# Mutations in a nanobody against a Streptomyces peptidoglycan-binding protein

The target is a peptidoglycan-binding protein, possibly one domain of it, from an unclassified Streptomyces. The binder is a nanobody of 118 residues. Residues in both chains are numbered sequentially, so binder positions do not follow a standard antibody scheme. Structures and outcomes alike are computed, and nothing here has been measured.

Target sequence: MLSVGSRGPDVVDLQQRLQGIGLYTGAADGYFDVSLQTALRRYQTARNIPQEDGAYGPLTRVVLTAETG

Starting nanobody: EVQLVESGGGLVQPGGSLRLSCAASGYTFSKLVMGWYRQAPGKGREFVAAIDNAGNIEYADSVKGRFTISRDNSKNTVYLQMNSLRAEDTAVYYCAAFIISPSGKTYWGQGTQVTVSS

Predicted starting complex, target first:
């Protein structure tokens, strides 16, 4: 599970996927900051993803990967 | 309208196994992410496992190595094979379907009881 303060290539992948659907406008720099958290919350709300609010958990990962290929 | 029907719950001793099934209807099955959640008495609903049509799978850490999710697209059915069951696995298990779309919707089954007791 990734959250604010997480770093690394998994964060870059998340950033790029959210950029691709127009929800994240920051750099894909591999640092999970508050702006990424805000974008992720918007995604989770729009897709009715339960219980992972602002964190990149297992359900969000499966759903976002299925959506963005 | 997605409809989900779970089956396979029951009473089992610690160390035992159960296989849960969930048949989905009312939507193109290949466009659903299918999953299992569970809710123990006095607790919130907890993620167990999810699987998409391409075979990408995620598990909760608490069930990795013991539970296996799978899907049979010809039967519009998702399964949860539960092995090495423990008392803490006692819960109502809910099938869930998540539509892959920008305005996605989530559908829940009615739940099936799993009880692990001596």
């Amino acid at each position: 599970m990734l959250s604010v303060g997480s770093r690394g290539p998994d964060v870059v992948d998340l950033q790029q996927r959210l950029q691709g659907i127009g929800l994240y406008t920051g750099a894909a720099d591999g640092y999970f900051d508050v702006s990424l958290q805000t974008a992720l919350r918007r995604y989770q709300t729009a897709r009715n993803i339960p219980q992972e609010d602002g964190a990149y958990g297992p359900l969000t990962r499966v759903v976002l990967t299925a959506e963005t290929g | 309208e997605v409809q989900l029907v779970e089956s396979g719950g029951g009473l089992v001793q610690p160390g035992g196994s159960l296989r849960l099934s969930c048949a989905a209807s009312g939507y193109t099955f290949s466009k659903l992410v299918m999953g299992w959640y569970r809710q123990a008495p006095g607790k919130g609903r907890e993620f167990v496992a999810a699987i998409d049509n391409a075979g990408n799978i995620e598990y909760a850490d608490s069930v990795k190595g013991r539970f296996t999710i799978s899907r049979d697209n010809s039967k519009n059915t998702v399964y949860l094979q539960m092995n090495s069951l423990r008392a803490e696995d006692t819960a109502v298990y809910y099938c869930a379907a998540f539509i892959i779309s920008p305005s996605g919707k989530t559908y829940w089954g009615q739940g099936t009881q799993v009880t692990v007791s001596s």

The modelled site on the target combines helical residues (T45 to R47, P58 to E67) with a short loop holding N48, P50 and Q51. In the starting design, framework residues Y37, F47 and W108 cover P50, P58 and L59. V33 in CDR1 and A50 in CDR2 sit against V62, with V33 also reaching V63. E58 in CDR2 forms a salt bridge with R61, while D52 lies against A66. In CDR3, F98 covers L59 and I100 meets E67. The backbones of S101 and P102 hydrogen-bond to R47, that of G104 bonds to N48, and the T106 side chain bonds to the backbone of N48. The backbone of R45 bonds to Q51.

## 1. F98A and I100L

Here F98A and I100L are examined together. Binding to the target is predicted to be strongly diminished by the pair, and the parent is kept. In the parent, F98 lies on target L59 and I100 on target E67, both from CDR3. The mutant yields no reliable pose, so its new contacts cannot be read. Alanine is much smaller than phenylalanine and probably leaves L59 poorly covered, but the two mutations are not separated.

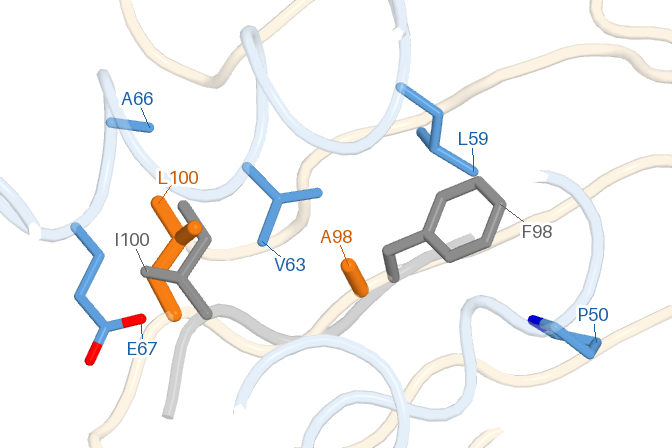
F98A and I100L in close-up, with the old side chains gray, the new ones orange and target residues P50, L59, V63, A66 and E67 blue. Throughout, dashed lines are the polar contacts of just the one model drawn; a bond that most other predictions lack is treated as absent in the text.

## 2. E58Y and I100V

With E58Y and I100V together, predicted binding deteriorates versus the parent, which stays in place. E58, in CDR2, packs against target P58, R61 and V62 and pairs its negative charge with R61. I100 sits on E67. The model does not place this mutant dependably. Tyrosine has no charge to offer R61, a likely cost, though I100V may also contribute.

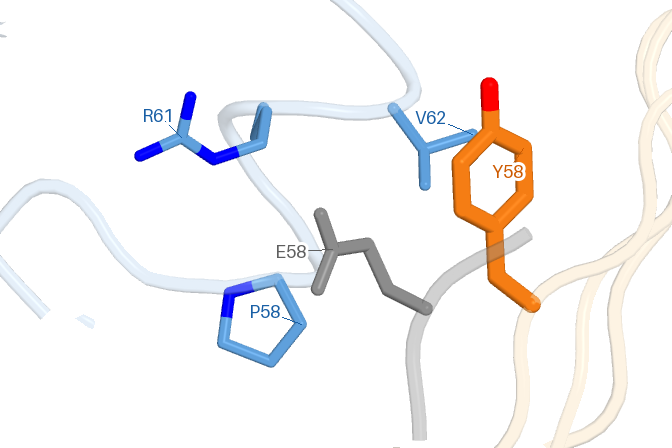
E58Y in close-up, with target residues P58, R61 and V62.

## 3. F98Y

Computationally, the F98Y mutant binds unfavorably compared with the parent, which is retained. This is a single mutation, so the predicted loss belongs to it alone. F98 rests on the greasy side chain of target L59. Tyrosine keeps the aromatic ring but adds a polar hydroxyl, which may be unwelcome beside leucine. The mutant's pose is too uncertain to show where that hydroxyl goes.

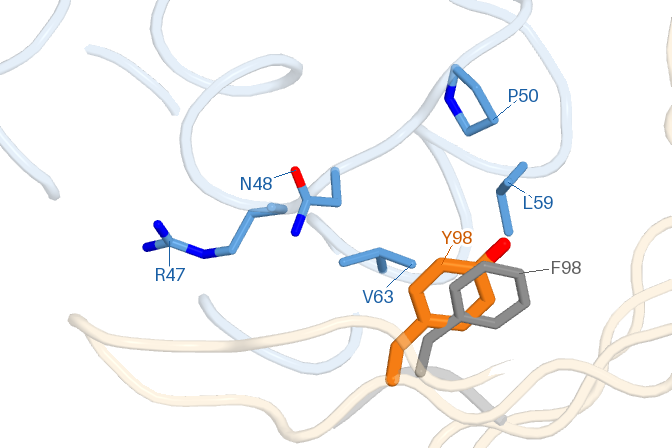
F98Y in close-up, with target residues R47, N48, P50, L59 and V63.

## 4. S101G

Predicted affinity for the target after S101G is improved, and by a large margin. The mutant becomes the new parent. Residue 101, in CDR3, hydrogen-bonds to target R47 through its backbone, both as serine and as glycine. The serine side chain therefore seems dispensable for this contact. The retained bond does not explain why the predicted gain is so large.

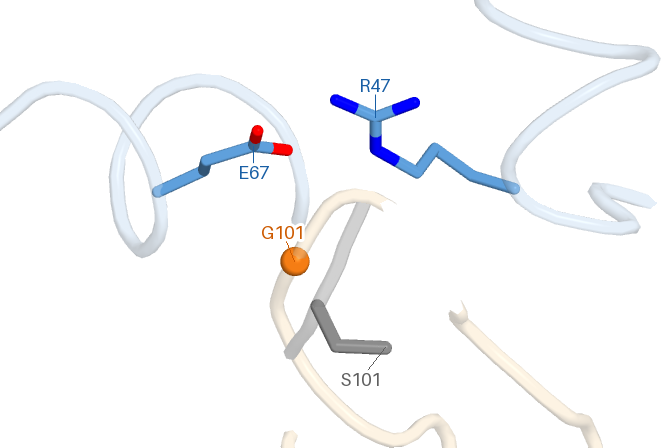
S101G in close-up, with target residues R47 and E67.

## 5. D52Y

Here D52Y is examined in the S101G parent. Binding to the target is predicted to be diminished by it, and the parent remains. In CDR2, D52 packs on target A66, whereas Y52 spreads over V62, T65 and A66. The binder shifts as a whole: Y37 gains packing and a side-chain hydrogen bond to the backbone of P58, and F47 reaches V62. In exchange, V33 loses V62 and V63, and the R45 backbone loses Q51. The bulk of tyrosine probably forces this trade, in which more contact at position 52 does not compensate.

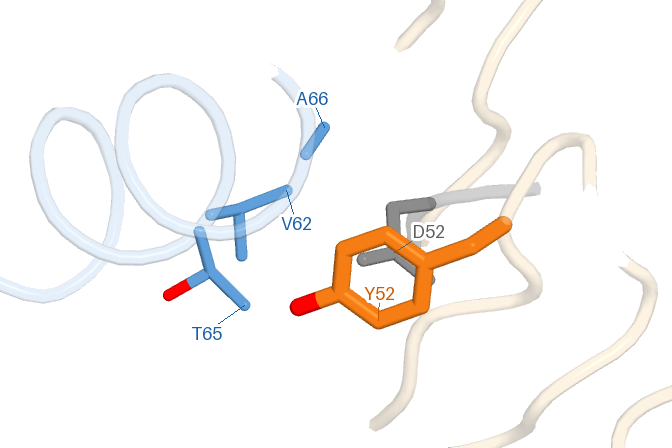
D52Y in close-up, with target residues V62, T65 and A66.

## 6. D52S and G104D

With D52S and G104D together, predicted binding improves over the parent. Both mutations are carried forward. S52 only grazes target V62 and A66, a lighter touch than that of D52. In CDR3, residue 104 makes slight contact with the target before and after, and D104 stays near N48. Nearby, P102 now packs on R47, and the S103 backbone hydrogen-bonds to A46 and N48. Small serine may fit close to the helix without displacing the binder, but the gain cannot be divided between the two mutations.

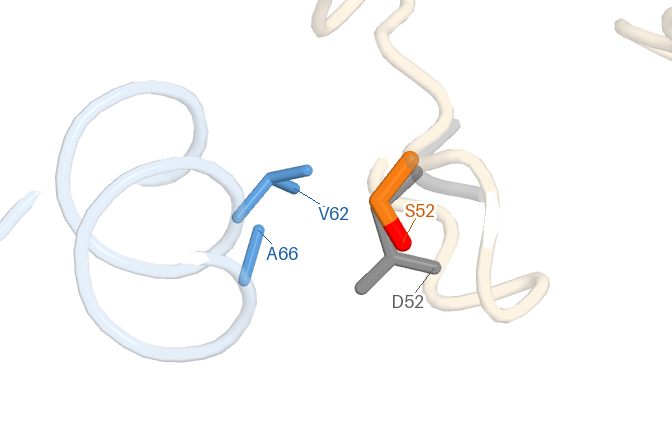
D52S in close-up, with target residues V62 and A66.

## 7. I51L and P102E

Computationally, the mutant carrying I51L and P102E binds far less favorably than the parent, which is kept. I51, in CDR2, has only a marginal contact with target V62, and L51 keeps it. In CDR3, P102 packs on R47, but E102 finds no lasting partner on the target. I100 moves onto R47 and V63, while V33 and A50 both lose V62 and Y37 loses P50. Glutamate could in principle pair with arginine, yet no such contact appears. The lost packing on V62 and P50 likely matters more, though neither mutation can be blamed alone.

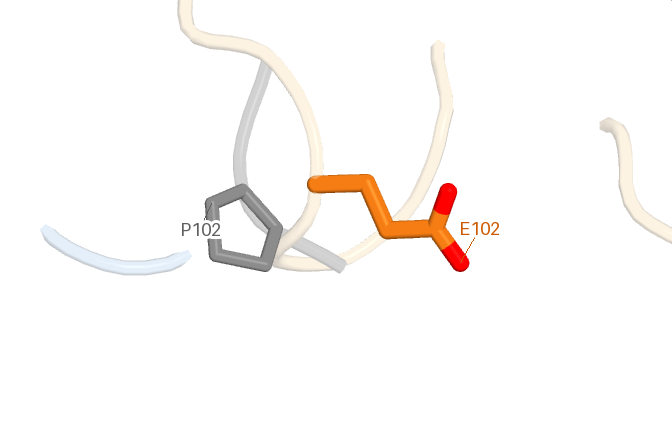
P102E in close-up, with the old binder laid onto the new pose and no target residue close enough to be drawn.

## 8. V33W and T106S

Predicted affinity for the target after V33W and T106S is greatly reduced, and the parent stands. V33, in CDR1, fits against target V62 and V63. T106, in CDR3, uses its side chain to hydrogen-bond to the backbone of N48. The model offers no trustworthy placement for the mutant. Tryptophan is far larger than valine and may not fit against the helix, but the pairing leaves the share of T106S open.

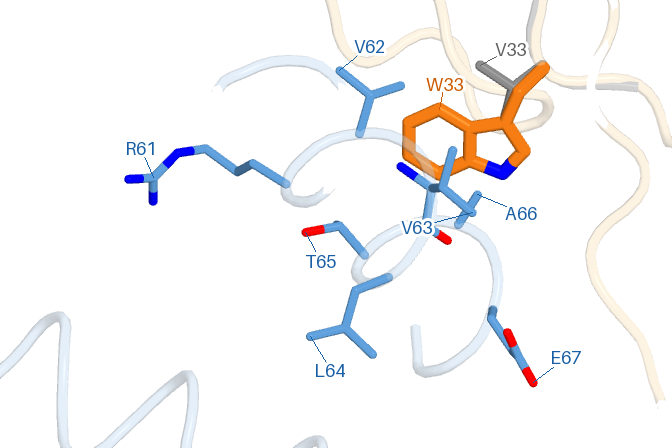
V33W in close-up, with the mutant laid onto the earlier design's pose and target residues R61 to E67 drawn.

## 9. V33L and G101W

Here V33L and G101W are examined together. Binding to the target is predicted to be strongly diminished, and neither mutation is kept. V33 again starts against target V62 and V63, while G101 bonds to R47 through its backbone. No dependable pose emerges for the mutant. Both replacements are larger than the originals, so crowding is a plausible cause, most of all for tryptophan in place of glycine. Their effects remain unseparated.

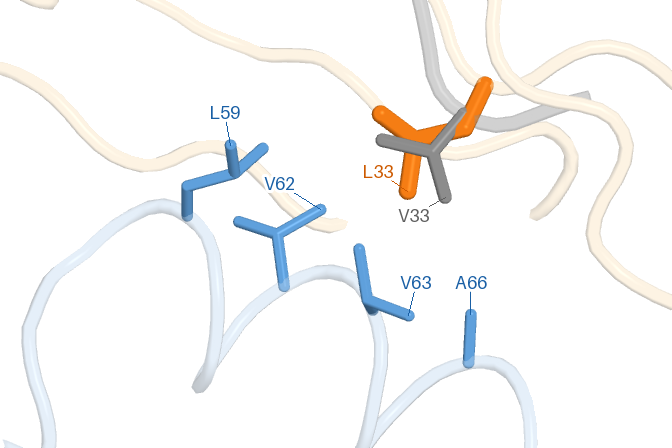
V33L in close-up, with target residues L59, V62, V63 and A66.

## 10. A50S

With A50S, predicted binding deteriorates sharply versus the parent, which is unchanged. A50, in CDR2, packs on target V62. Serine is nearly the same size but brings a hydroxyl, and the mutant no longer gives a clear pose. A polar group facing valine is a likely penalty. As a single mutation, A50S shows how sensitive this position is in the model.

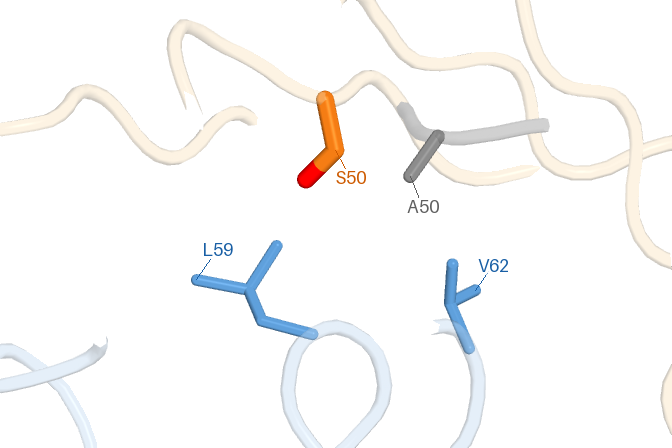
A50S in close-up, with target residues L59 and V62.

## 11. S103F

Computationally, the S103F mutant binds far less favorably than the parent, so S103 is retained. In CDR3, the backbone of S103 hydrogen-bonds to target A46 and N48. F103 loses both bonds and merely skims A46 and R47. P102 also comes away from R47, while Y37 gains L59. The bulky ring probably disturbs the close approach of the loop, and the one new packing contact does not make up for it.

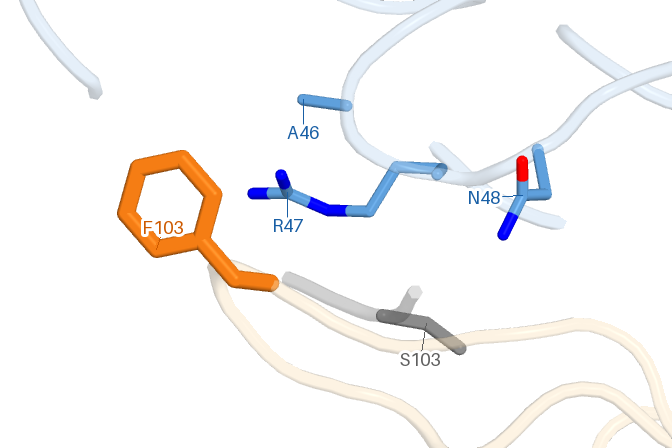
S103F in close-up, with target residues A46, R47 and N48.

## 12. I51L and F98Y

Predicted affinity for the target after I51L and F98Y is greatly reduced, and the parent is kept. F98 now packs on both target P50 and L59, while I51 only brushes V62. The mutant has no settled pose. The added hydroxyl of Y98 is again a likely problem in greasy surroundings, in line with the earlier F98Y mutant. Any part played by I51L is unknown.

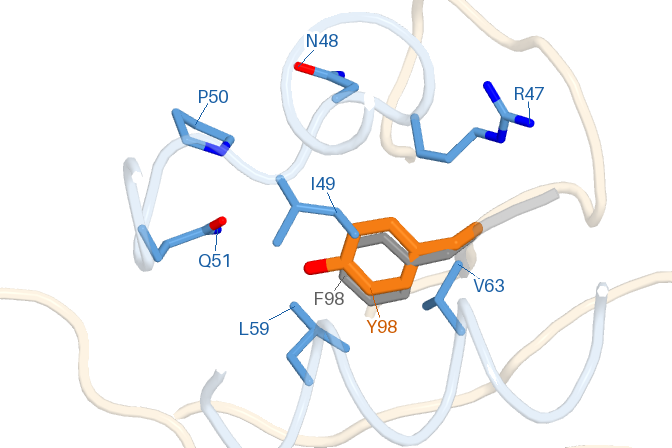
F98Y in close-up, with target residues R47 to Q51, L59 and V63.

## 13. D104L

Here D104L is examined. Binding to the target is predicted to be strongly diminished by it, and D104 stays. D104 has only a slight contact with target N48. L104 gains a great deal locally: it packs on R47 and V63 and forms a backbone-to-backbone hydrogen bond with R47, and the P102 backbone bonds to R47 too. Elsewhere, V33 loses V63, and both Y37 and F98 lose P50. Greasy leucine probably draws the loop into a different arrangement, at the expense of the wider interface.

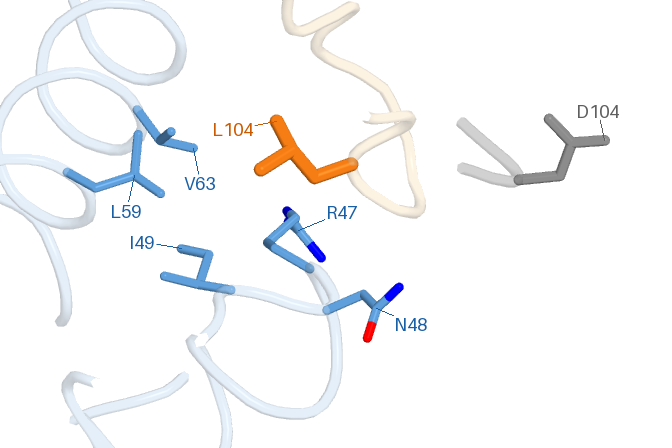
D104L in close-up, with the old binder laid onto the new pose and target residues R47, N48, I49, L59 and V63 drawn.

## 14. A50T and I100F

With A50T and I100F together, predicted binding deteriorates sharply versus the parent, which remains. A50 lies on target V62, and I100 packs on A66 and E67. The mutant's placement is unresolved. Threonine is both larger and more polar than alanine, which probably suits V62 poorly, as A50S already suggests. Phenylalanine may also be too bulky at position 100, but this mutant cannot show it.

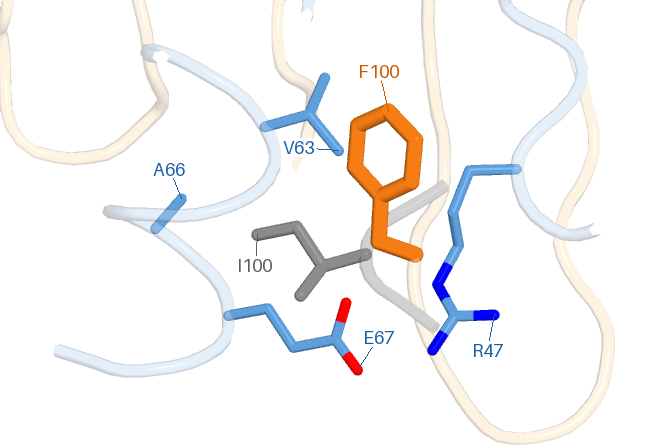
I100F in close-up, with target residues R47, V63, A66 and E67.

## 15. S52L and K105L

Computationally, the mutant with S52L and K105L binds far less favorably than the parent, and neither mutation is adopted. S52 makes light contact with target V62 and A66, and K105, in CDR3, has a similarly slight one with N48. No firm pose is found for the mutant. Leucine is bulkier than serine and lacks the charge of lysine, so either change could hurt. The model does not say which dominates.

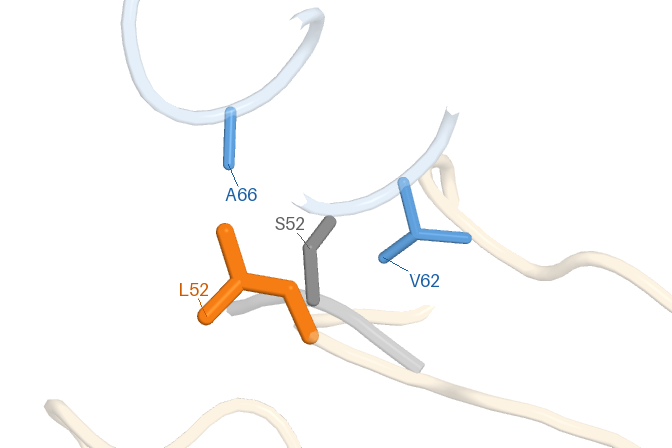
S52L in close-up, with target residues V62 and A66.

## 16. S52Y and G101S

Predicted affinity for the target after S52Y and G101S is greatly reduced, and the parent is kept. S52 touches target V62 and A66 lightly, and the G101 backbone bonds to R47. The mutant's pose cannot be relied on. Tyrosine again puts bulk at position 52, a likely burden given the shift seen with D52Y. G101S restores the starting residue, whose removal was predicted to help, so both changes may contribute.

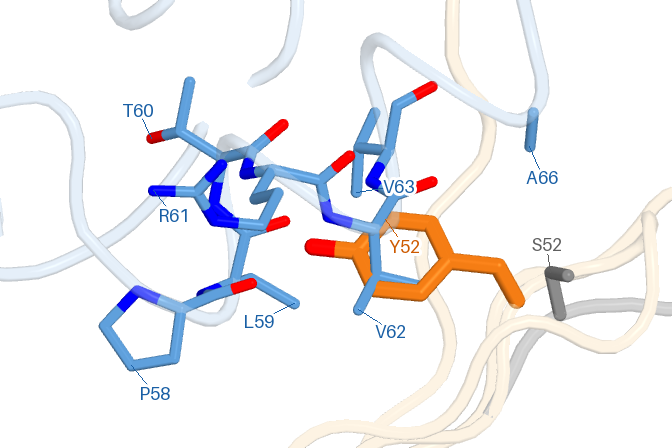
S52Y in close-up, with the mutant laid onto the earlier design's pose and target residues P58 to V63 and A66 drawn.

## 17. I100V and T106S

Here I100V and T106S are examined together. Binding to the target is predicted to be enhanced by the pair, which is carried forward. V100 keeps the packing of I100 on target A66 and E67. S106 still hydrogen-bonds to N48 through its side chain and now packs on it as well. Y37 gains L59, and the D104 backbone bonds to A46, while P102 and S103 lose their contacts with R47, A46 and N48. The smaller side chains may let CDR3 settle differently, though the credit stays shared.

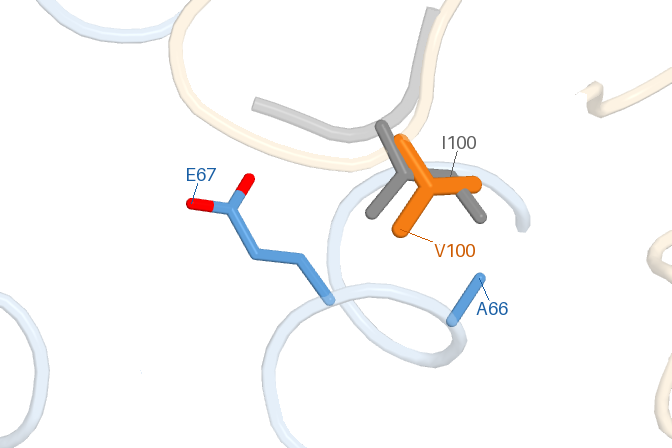
I100V in close-up, with target residues A66 and E67.

## The final design

The last mutant is the overall best, predicted to bind far better than the starting design. It carries D52S, I100V, S101G, G104D and T106S, and its modelled interface is well defined.

Final nanobody: EVQLVESGGGLVQPGGSLRLSCAASGYTFSKLVMGWYRQAPGKGREFVAAISNAGNIEYADSVKGRFTISRDNSKNTVYLQMNSLRAEDTAVYYCAAFIVGPSDKSYWGQGTQVTVSS

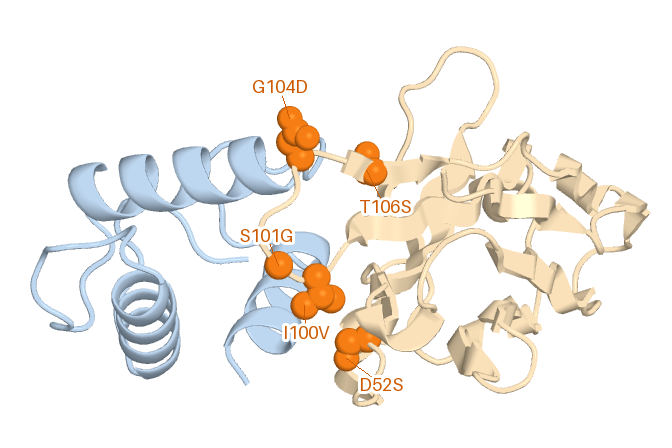
The whole final complex, with the target pale blue, the binder pale orange and the side chains that differ from the start shown as orange spheres.

## What this target wants from a binder

The predictions favor a greasy, closely fitted center. F98 should stay phenylalanine over P50 and L59: F98Y alone is predicted to weaken binding, and F98A fares badly in company. A50 should stay small and nonpolar against V62, since A50S alone is strongly disfavored and A50T fails alongside I100F. V33 suits V62 and V63, and both larger replacements fail, though each has a partner mutation. Y37, F47 and W108 cover P50, P58 and L59 but are never varied.

At the edge of the site, E58 supplies a negative charge for R61. Its replacement by tyrosine is disfavored, again with a second mutation present.

Position 52 appears to want a small side chain near V62 and A66. Tyrosine is disfavored there alone, and tyrosine and leucine both fail in pairs. Serine appears only in a favorable pair.

CDR3 reaches R47 and N48 largely through its backbone, so it seems to need compact residues. Glycine at 101 is the clearest single gain, while phenylalanine at 103 is a clear single loss. Aspartate at 104 is preferred to leucine. Valine at 100 and serine at 106 work together in the final design, but each also appears in a disfavored pair, so their separate value is uncertain.

Above all, the predictions warn against judging a mutation by its local contacts. D52Y and D104L both gain contacts where they are made, yet lose others across the interface, and both are predicted to bind less well.